# Side-chain swaps in a minibinder against a DUF35 domain-containing protein

The binder covers a largely nonpolar surface of a DUF35 domain-containing protein, made of strands and neighbouring loops, with a few histidines and charged side chains among them. Every binding change described here is a computational prediction, not an observation, and the structures are computed too.

The target sequence, which may be one domain of the protein, is: MTLESSETEFAATYAPYAAEGVLYPGREGSPLLEFAAGGRVLYLFDRSGPYAARPGPARFIIHGLLDPDGTQLLTEHEEPAERLDVVGVSAVAGQGVLLQVGRLNWVVRARVPLVLGSFIPLPPAQPGDWVAFRTLPPLHGFLPPLP

The starting 87-residue minibinder is: GLLAYRSPTNLPTFIHAAAEARGASSAEELIEVAVDVLEEYGEVDPEKAEYDVELVVMFFLGVPREEARRIAREVMRRYDERLRRAQ

This is the structural model for those sequences.
């Protein structure tokens, strides 16, 4: 399994970046969690396993893959402000500050933390830099392990 | 394909992206996309892959979960068949 990591290991690694929000009751026939966080309702594939997620206050690690078309460092003419917008069913775009930087992954704070991966090398950057981003659908929600 | 980023969500993301790129709109078209992606993806955990496919099918086609499960089982059956023929 060269392309995947354990869901448990992933959730443990990114637990510090769980978003806080409110989980709505699920809709029958939908694979998506409806998670209100960052001033939006985010639609997330449920990686917590069947029946683990419960409505009400919740913490989820929000993960997605970056769309290179719409992902770049902010220019000097752009205001560094946190923005988070729903741009499709289970996809977001926005801008935020980098909390963690790797060659193929960012953690961005855009009203909530987002754990974002990329299949191509990301632009060189440092924590504290501002970026614009867009995700591919779908987004996924992981329950962080209990402390 | 050559993939550098490792995530437990890569498979469903690739299937969804491939379905959009190929303009899939029917169960049969999505099955073909998913099998192609699985074959290129490499080794998978069959049970996790089936669940990932089920979720993508529900998301992409809007069908009830029971139908999505049947479609996902058919995807896995065809994938297994392709692996045997590639021997």
């Amino acid at each position: 399994m060269t392309l995947e990591s354990s869901e448990t290991e992933f959730a443990a690694t990114y637990a510090p970046y769980a978003a806080e929000g409110v989980l709505y009751p699920g809709r029958e026939g939908s694979p998506l969690l409806e998670f209100a966080a960052g001033g939006r309702v985010l639609y997330l594939f449920d990686r917590s396993g069947p029946y683990a997620a419960r409505p009400g206050p919740a913490r989820f690690i929000i993960h997605g893959l970056l769309d290179p078309d719409g992902t770049q460092l902010l220019t000097e003419h752009e205001e560094p402000a946190e923005r988070l917008d729903v741009v499709g069913v289970s996809a977001v775009a926005g801008q935020g500050v980098l909390l963690q930087v790797g060659r193929l992954n960012w953690v961005v704070r855009a009203r909530v933390p987002l754990v974002l991966g990329s299949f191509i090398p990301l632009p060189p950057a440092q924590p504290g830099d501002w970026v614009a981003f867009r995700t591919l659908p779908p987004l996924h929600g992981f329950l962080p392990p209990l402390p | 394909g050559l993939l550098a980023y490792r995530s437990p969500t890569n498979l469903p993301t690739f299937i969804h992206a491939a379905a959009e790129a190929r303009g899939a709109s029917s169960a049969e078209e999505l099955i073909e996309v998913a099998v192609d992606v699985l074959e290129e993806y490499g080794e998978v955990d069959p049970e996790k892959a089936e669940y990932d496919v089920e979720l993508v099918v529900m998301f992409f086609l809007g069908v009830p979960r029971e139908e999505a499960r049947r479609i996902a089982r058919e995807v896995m059956r065809r994938y297994d068949e392709r692996l045997r023929r590639a021997q």

The binder meets the target mainly through its N-terminal loop, helix 1 and helix 3. Each mutant is made from the baseline, the best design so far, and compared with it. Swapped residues always belong to the binder. Swaps come in pairs, so each outcome belongs to the pair.

Mutant 1. The swaps are leucine 3 to aspartate and aspartate 45 to glutamate, both in loops. Leu3 rests on target Phe119, while Asp45 has no lasting contact. The mutant comes out ahead in the prediction and becomes the baseline. Neither new residue holds a steady contact, but the N-terminal loop rearranges. Binder Tyr5 leaves target His63, Leu65 and Asn105, while binder Pro8 and Thr9 gain contacts, including a backbone hydrogen bond from Pro8 to target Arg47. Any benefit is probably indirect.

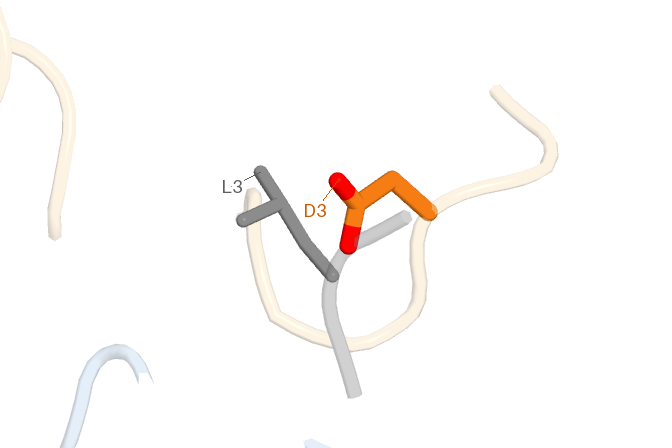
Leucine 3 to aspartate, with the old binder laid onto the new pose, the old side chain gray and the new one orange; target residues, blue in these close-ups, are too distant to be drawn. Only one of the repeated predictions is pictured each time, with dashes for its possible hydrogen bonds; the text goes by what most predictions agree on, which may be fewer bonds.

Mutant 2. Helix 1 takes asparagine 10 to histidine and histidine 16 to phenylalanine. Asn10 hydrogen-bonds to target His63 and touches Leu65, and His16 lies against target Pro137 and Pro138. In the prediction this pair comes out ahead, and both swaps are kept. His10 gives up the hydrogen bond but spans target Leu65 and Phe119. Phe16 keeps the prolines and also reaches target Phe45, while binder Thr9 settles against target His63 and His140. Broader ring contact with nonpolar surface plausibly accounts for the gain.

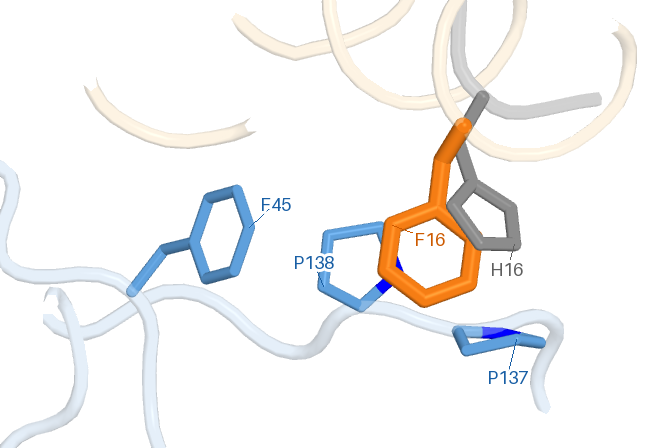
Histidine 16 to phenylalanine, with target Phe45, Pro137 and Pro138.

Mutant 3. The changes are phenylalanine 16 to methionine and glutamate 43 to proline. Phe16 bridges target Phe45, Pro137 and Pro138, whereas the loop residue Glu43 has no regular partner. The mutant comes out behind in the prediction. Met16 retains the prolines but misses target Phe45, as does binder Val56, and Pro43 only grazes target Thr2. A flexible chain may cover this patch less fully than a flat ring.

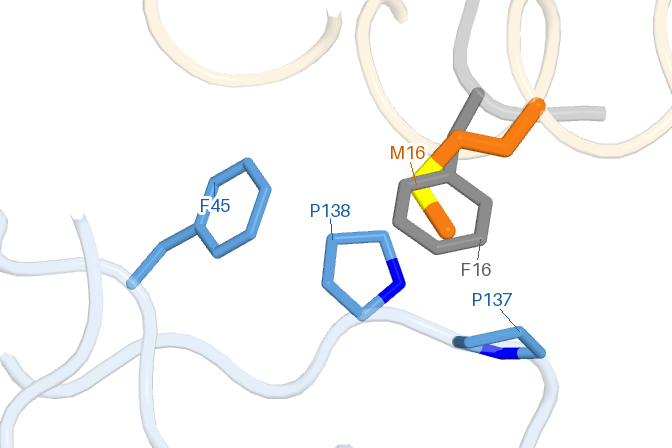
Phenylalanine 16 to methionine, with target Phe45, Pro137 and Pro138.

Mutant 4. Glutamate 43 to aspartate is paired with leucine 55 to phenylalanine. Glu43 makes no stable contact, while Leu55, in helix 3, sits against target Pro31 and Phe45. The prediction puts this mutant far behind. It has no reliable pose from which to read contacts. One possibility is that a rigid ring cannot fit the space that leucine occupies.

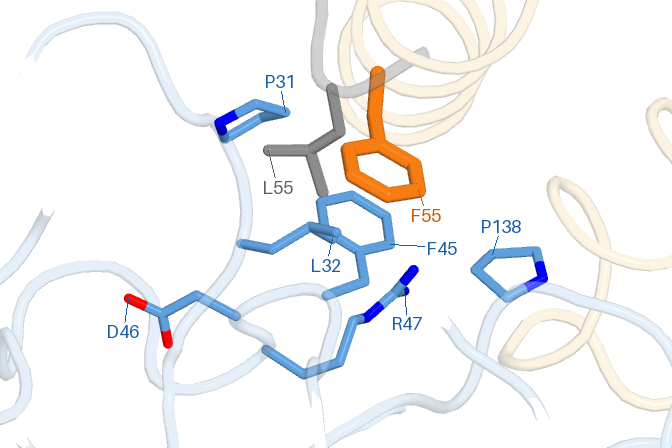
Leucine 55 to phenylalanine, with target residues including Pro31, Leu32 and Phe45.

Mutant 5. This mutant carries arginine 6 to leucine and aspartate 52 to glutamate. Arg6, in the N-terminal loop, has no steady partner. Asp52, in helix 3, forms a salt bridge with target Arg47 and lies near the like-charged Glu7. The pair comes out far behind in the prediction. Leu6 touches target Glu9 and Glu52 keeps the salt bridge, but the binder shifts. Its Thr9 loses a hydrogen bond to target His63 and contact with Phe142. Either the longer acid or the new loop contact could be displacing it.

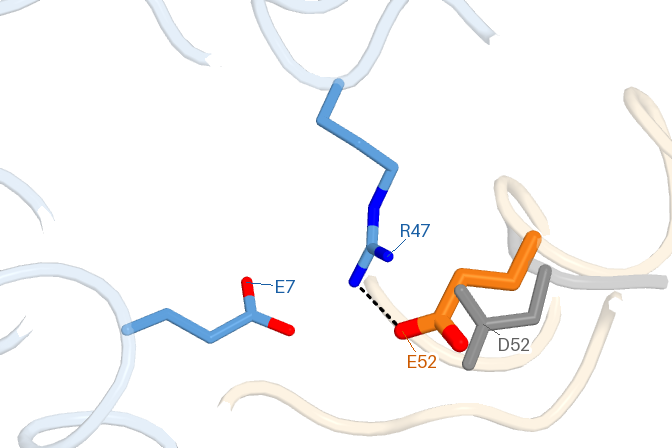
Aspartate 52 to glutamate, with target Glu7 and Arg47.

Mutant 6. Here the swaps are phenylalanine 16 to glutamine and lysine 48 to serine. Phe16 covers target Phe45, Pro137 and Pro138. Lys48, in helix 3, makes a salt bridge with target Glu7, close to the positive Arg47. Predicted binding falls far behind the baseline, and the pose is uncertain. Glutamine brings a polar amide to a nonpolar patch and serine cannot form the salt bridge, so either may contribute.

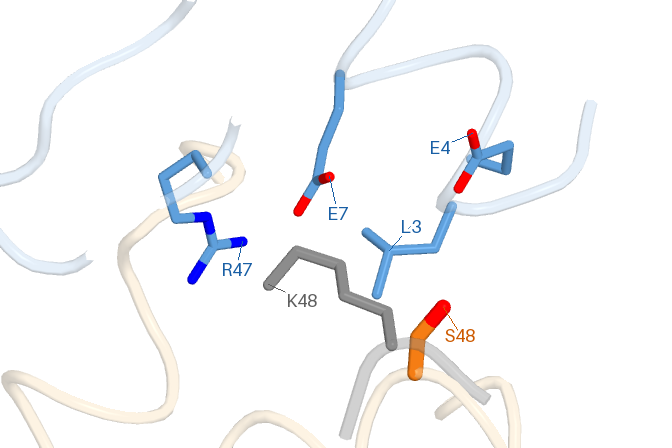
Lysine 48 to serine, with target Leu3, Glu4, Glu7 and Arg47.

Mutant 7. Threonine 13 to isoleucine accompanies phenylalanine 59 to threonine. Thr13, in helix 1, touches target Leu65 and Leu136, and Phe59, in helix 3, nestles among target Leu32, Phe45 and Val89. This combination comes out far behind in the prediction, with no dependable placement. Threonine probably leaves the hydrophobic site at position 59 underfilled, and isoleucine adds bulk at 13 while removing a hydroxyl.

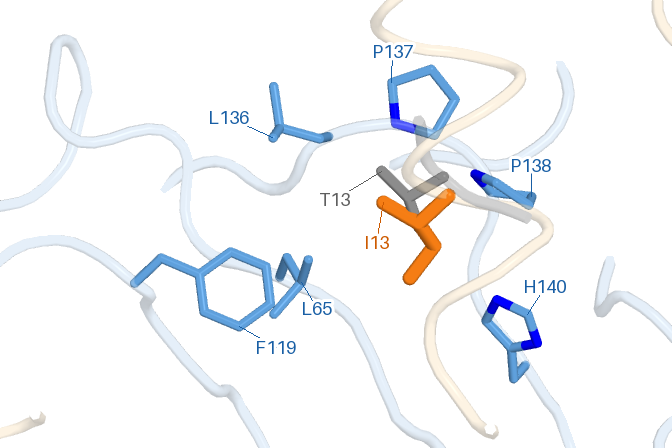
Threonine 13 to isoleucine, with target residues including Leu65, Leu136 and His140.

Mutant 8. The swaps are histidine 10 to methionine and phenylalanine 59 to tryptophan. His10 contacts target Leu65 and Phe119, and Phe59 contacts target Leu32, Phe45 and Val89. In the prediction, the mutant ends up far behind. Met10 keeps the same partners. Trp59 leaves target Leu32 and spreads onto Pro31, Ser90, Pro137 and Pro138, while binder Phe16 loses target Phe45. The larger ring may crowd Phe16, so touching more of the target need not mean a better fit.

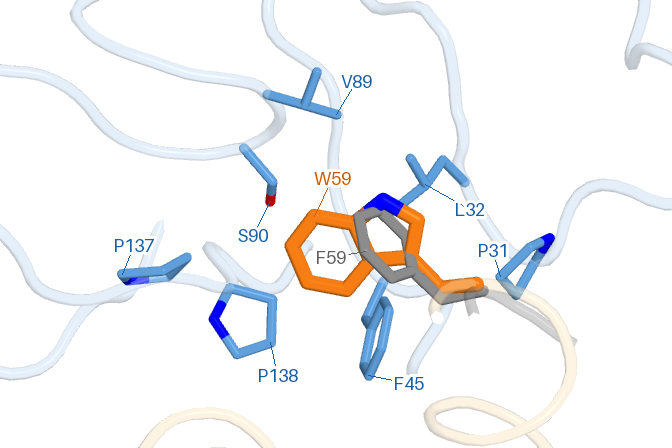
Phenylalanine 59 to tryptophan, with target residues including Leu32, Phe45, Val89 and Pro138.

Mutant 9. Phenylalanine 14 to glutamate, in helix 1, is combined with glutamate 47 to leucine, in helix 3. Phe14 leans on target Phe119, and Glu47 has no persistent contact. The mutant comes out ahead in the prediction and takes over as the baseline. Glu14 still touches target Phe119, Leu47 finds no steady partner, and binder Phe59 gains target Pro31. Position 14 seems not to need a ring, but the contacts do little to explain the improvement.

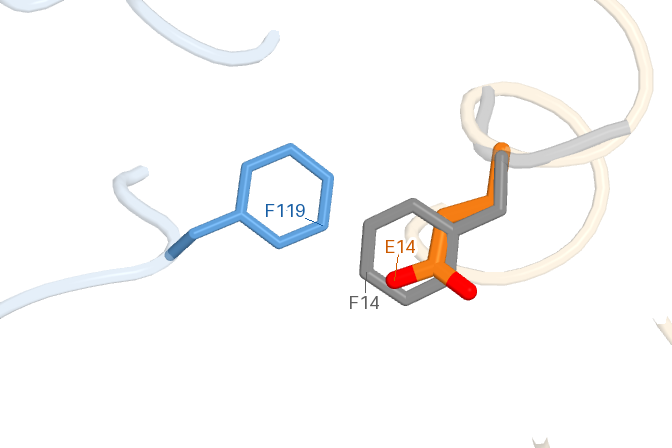
Phenylalanine 14 to glutamate, with target Phe119.

Mutant 10. The pair is leucine 2 to threonine and leucine 55 to tryptophan. Leu2, in the N-terminal loop, lies on target Tyr14 and Gln100, and Leu55 on target Pro31 and Phe45. The prediction leaves this mutant far behind and cannot place it with confidence. As in mutant 4, a ring at 55 may be too bulky, though threonine also offers less nonpolar surface at position 2.

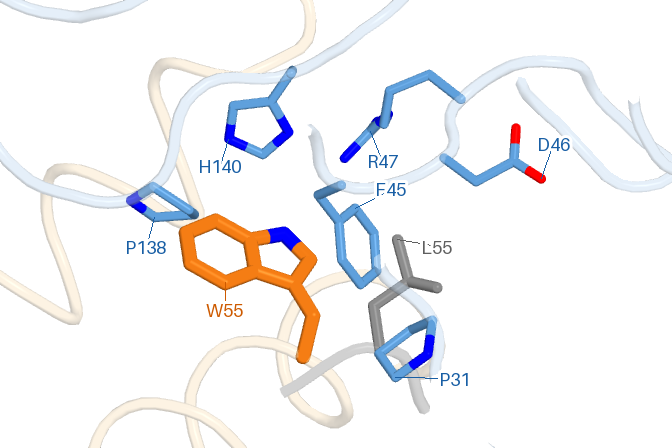
Leucine 55 to tryptophan, with target residues including Pro31, Phe45 and Arg47.

Mutant 11. This one has alanine 4 to isoleucine and arginine 69 to tyrosine. The loop residue Ala4 has no consistent contact, and Arg69, in helix 4, just brushes target Pro50 and Tyr51. It comes out behind in the prediction. Neither new side chain engages the target steadily, and binder Arg65 loses target Pro50. A loosened edge of the interface is a possible, though thinly supported, explanation.

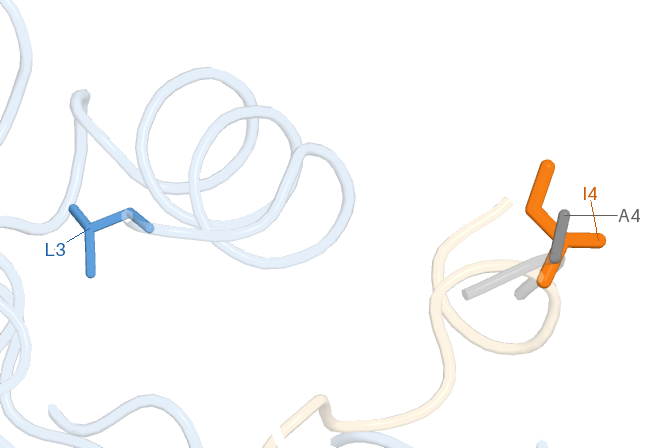
Alanine 4 to isoleucine, with target Leu3.

Mutant 12. Phenylalanine 16 to methionine is joined by phenylalanine 59 to tyrosine. Both old rings touch target Phe45, with Phe16 also on Pro137 and Pro138, and Phe59 on Pro31, Leu32 and Val89. The predicted result is far behind the baseline. Tyr59 keeps the same neighbours, while Met16 now holds target Phe45 but misses Pro137. Binder Val56 and Arg65 lose target Phe45 and Pro50, respectively. The setback exceeds that of mutant 3, perhaps because the tyrosine hydroxyl suits a nonpolar site poorly, although the two mutants have different baselines.

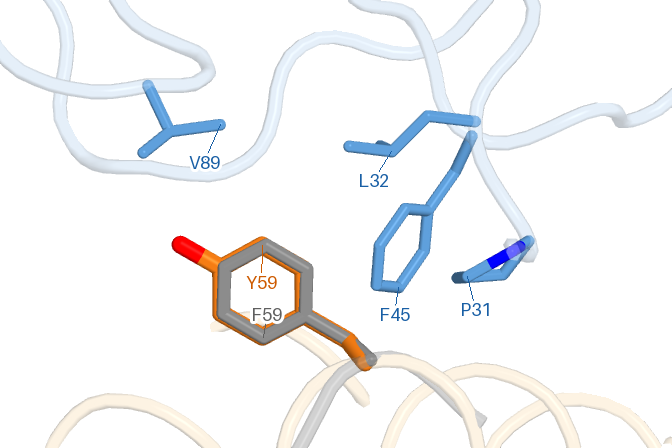
Phenylalanine 59 to tyrosine, with target Pro31, Leu32, Phe45 and Val89.

Mutant 13. The swaps are glutamate 14 to tryptophan and methionine 58 to threonine. Glu14 touches target Phe119, and Met58, in helix 3, stretches along the target loop of Gly29, Ser30 and Pro31. The mutant comes out far behind in the prediction. Trp14 stays on Phe119, but Thr58 reaches only Pro31. The binder moves, taking its Phe16 off target Phe45 and Pro138 and its Val56 off Phe45. Threonine is probably too short to follow the loop, though the bulk at 14 may also matter.

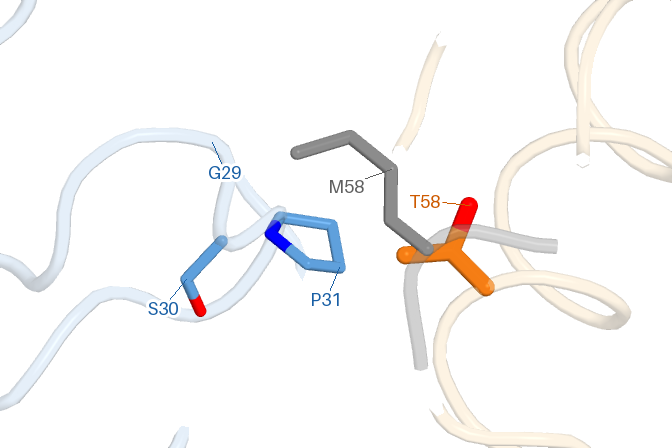
Methionine 58 to threonine, with target Gly29, Ser30 and Pro31.

Mutant 14. Tyrosine 5 to serine comes with proline 12 to tyrosine. Tyr5, in the N-terminal loop, lies against target Glu9 and makes a backbone hydrogen bond to Asn105. Pro12, in helix 1, rests on target His140. Together the swaps come out far behind in the prediction, and no convincing pose emerges. Serine gives up the ring's packing surface, and tyrosine may be too large beside His140.

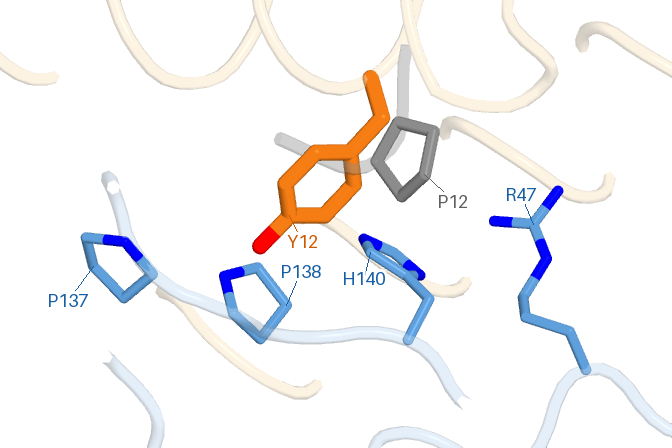
Proline 12 to tyrosine, with target Arg47, Pro137, Pro138 and His140.

Mutant 15. The changes are leucine 2 to phenylalanine and leucine 55 to glutamate. Leu2 contacts target Tyr14 and Gln100, and Leu55 contacts target Pro31 and Phe45. The prediction places the mutant far behind. Phe2 abandons those partners and only skims target Phe119, while Glu55 stays against Pro31 and Phe45. The pose changes, costing binder Ser7 its hydrogen bond to target His63, and binder Pro8 its hold on target Phe10 and Phe142. Both the dislodged loop and a charge against nonpolar surface are plausible causes.

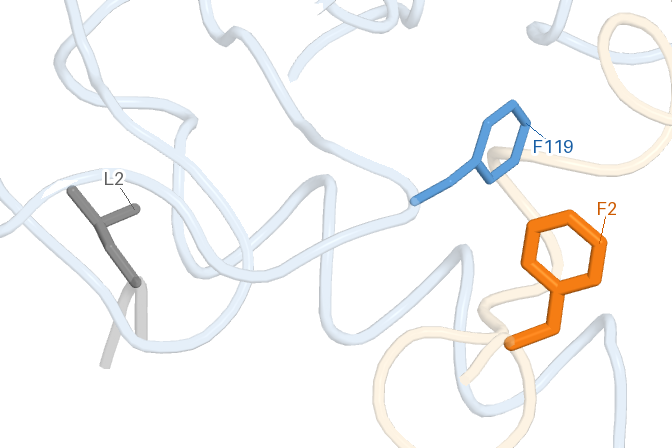
Leucine 2 to phenylalanine, with the old binder laid onto the new pose and target Phe119 drawn.

Mutant 16. Helix 3 receives leucine 55 to valine and methionine 58 to tyrosine. Leu55 sits on target Pro31 and Phe45, and Met58 runs along target Gly29, Ser30 and Pro31. This pair comes out far behind in the prediction. Val55 keeps the same partners, but Tyr58 trades the packing for a hydrogen bond to the Gly29 backbone. The binder repositions, and its Ser7 and Pro8 lose the same contacts as in mutant 15. Reshaping this face of helix 3 appears to unseat the N-terminal loop too.

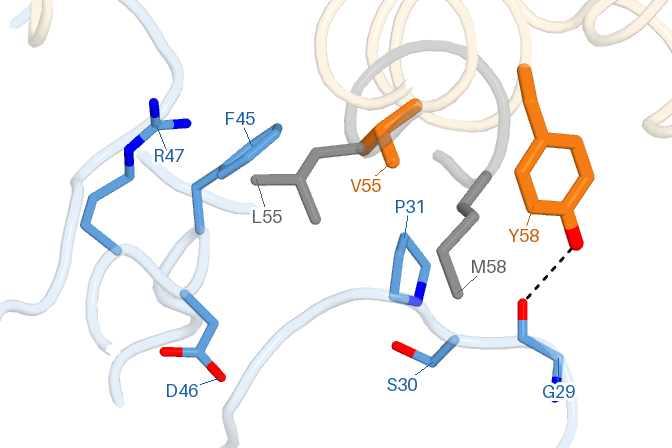
Leucine 55 to valine and methionine 58 to tyrosine, with target residues including Gly29, Ser30, Pro31 and Phe45.

Mutant 17. Glutamate 20 to tyrosine is paired with phenylalanine 59 to glycine. Glu20, in helix 1, has marginal contact with target Pro137, while Phe59 fills the space among target Pro31, Leu32, Phe45 and Val89. In the prediction the mutant lands far behind, without a trustworthy pose. Glycine would empty that site and could destabilize helix 3, although the tyrosine's share is unknown.

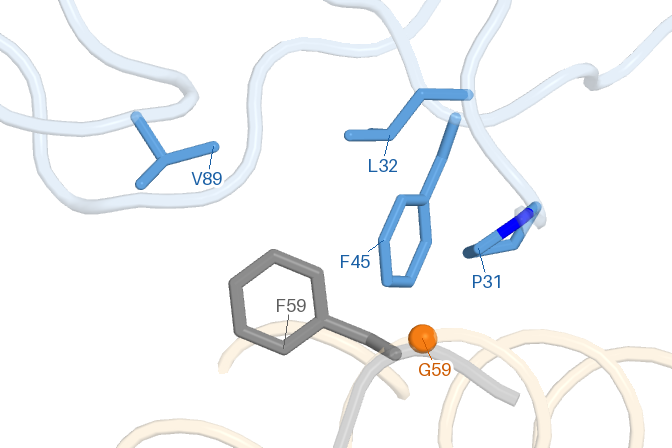
Phenylalanine 59 to glycine, with the mutant laid onto the earlier design's pose beside target Pro31, Leu32, Phe45 and Val89.

Mutant 18. The N-terminal loop takes tyrosine 5 to aspartate and proline 8 to arginine. Tyr5 contacts target Glu9 and Asn105, and Pro8 tucks against target Glu7, Phe10 and Phe142. The mutant comes out far behind in the prediction, and its placement is unresolved. Aspartate, like serine earlier, removes the ring, and it may also repel Glu9. Arginine replaces a compact, rigid residue with a long charged one beside aromatic side chains.

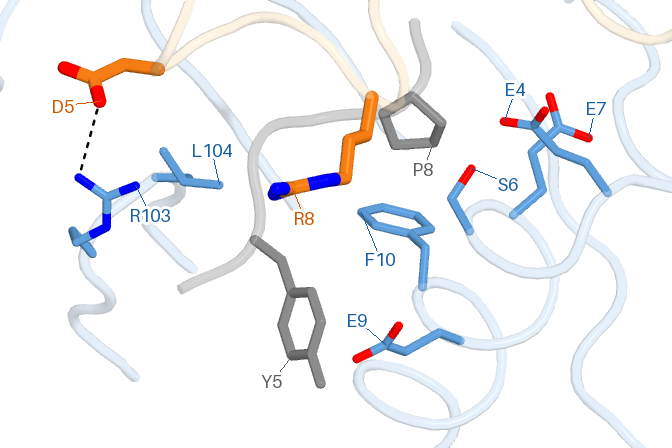
Proline 8 to arginine and tyrosine 5 to aspartate, with target residues including Glu7, Glu9 and Phe10.

The best design overall is mutant 9, which carries Asp3, His10, Glu14, Phe16, Glu45 and Leu47. It comes out far ahead of the starting design in the prediction, with a confidently modelled interface. In that model, binder Asp3 rests against target Gly102 and Arg103.

Its sequence is: GLDAYRSPTHLPTEIFAAAEARGASSAEELIEVAVDVLEEYGEVEPLKAEYDVELVVMFFLGVPREEARRIAREVMRRYDERLRRAQ

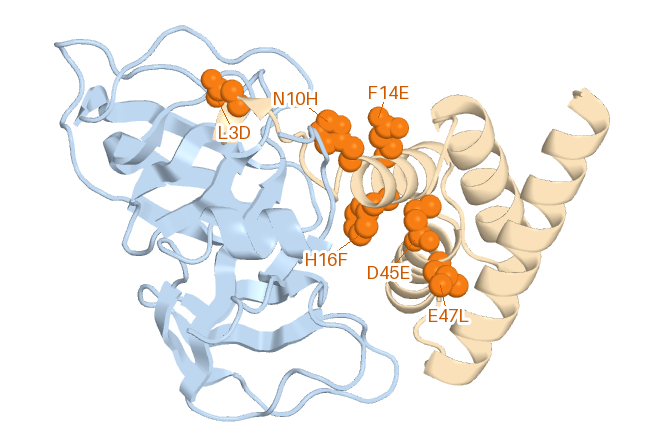
The whole final complex, with the target pale blue, the binder pale orange and the side chains that differ from the start as orange spheres.

The predictions favor close-fitting nonpolar side chains around target Phe45, although paired swaps leave each individual preference an inference. On the binder, that means phenylalanine at 16 for the target's Pro137 and Pro138, phenylalanine at 59 for its Leu32 and Val89, leucine at 55 and valine at 56, with methionine at 58 along the target's Gly29 loop. Every mutant altering 55, 58 or 59 falls far behind in the prediction, so larger rings, shorter chains and added polarity are best avoided there.

Along the rest of the interface, the predictions favor keeping binder Leu2, Tyr5 and the compact Pro8 and Pro12 for packing. The best model also has small hydroxyl side chains at 7 and 9 bonding to target His63, another at 13 bonding to target His140, and histidine at 10 over target Leu65 and Phe119. Binder Lys48 and Asp52 supply opposite charges for target Glu7 and Arg47. Positions 3 and 14 accept acidic residues, and neither extra bulk nor extra contacts reliably improve predicted binding.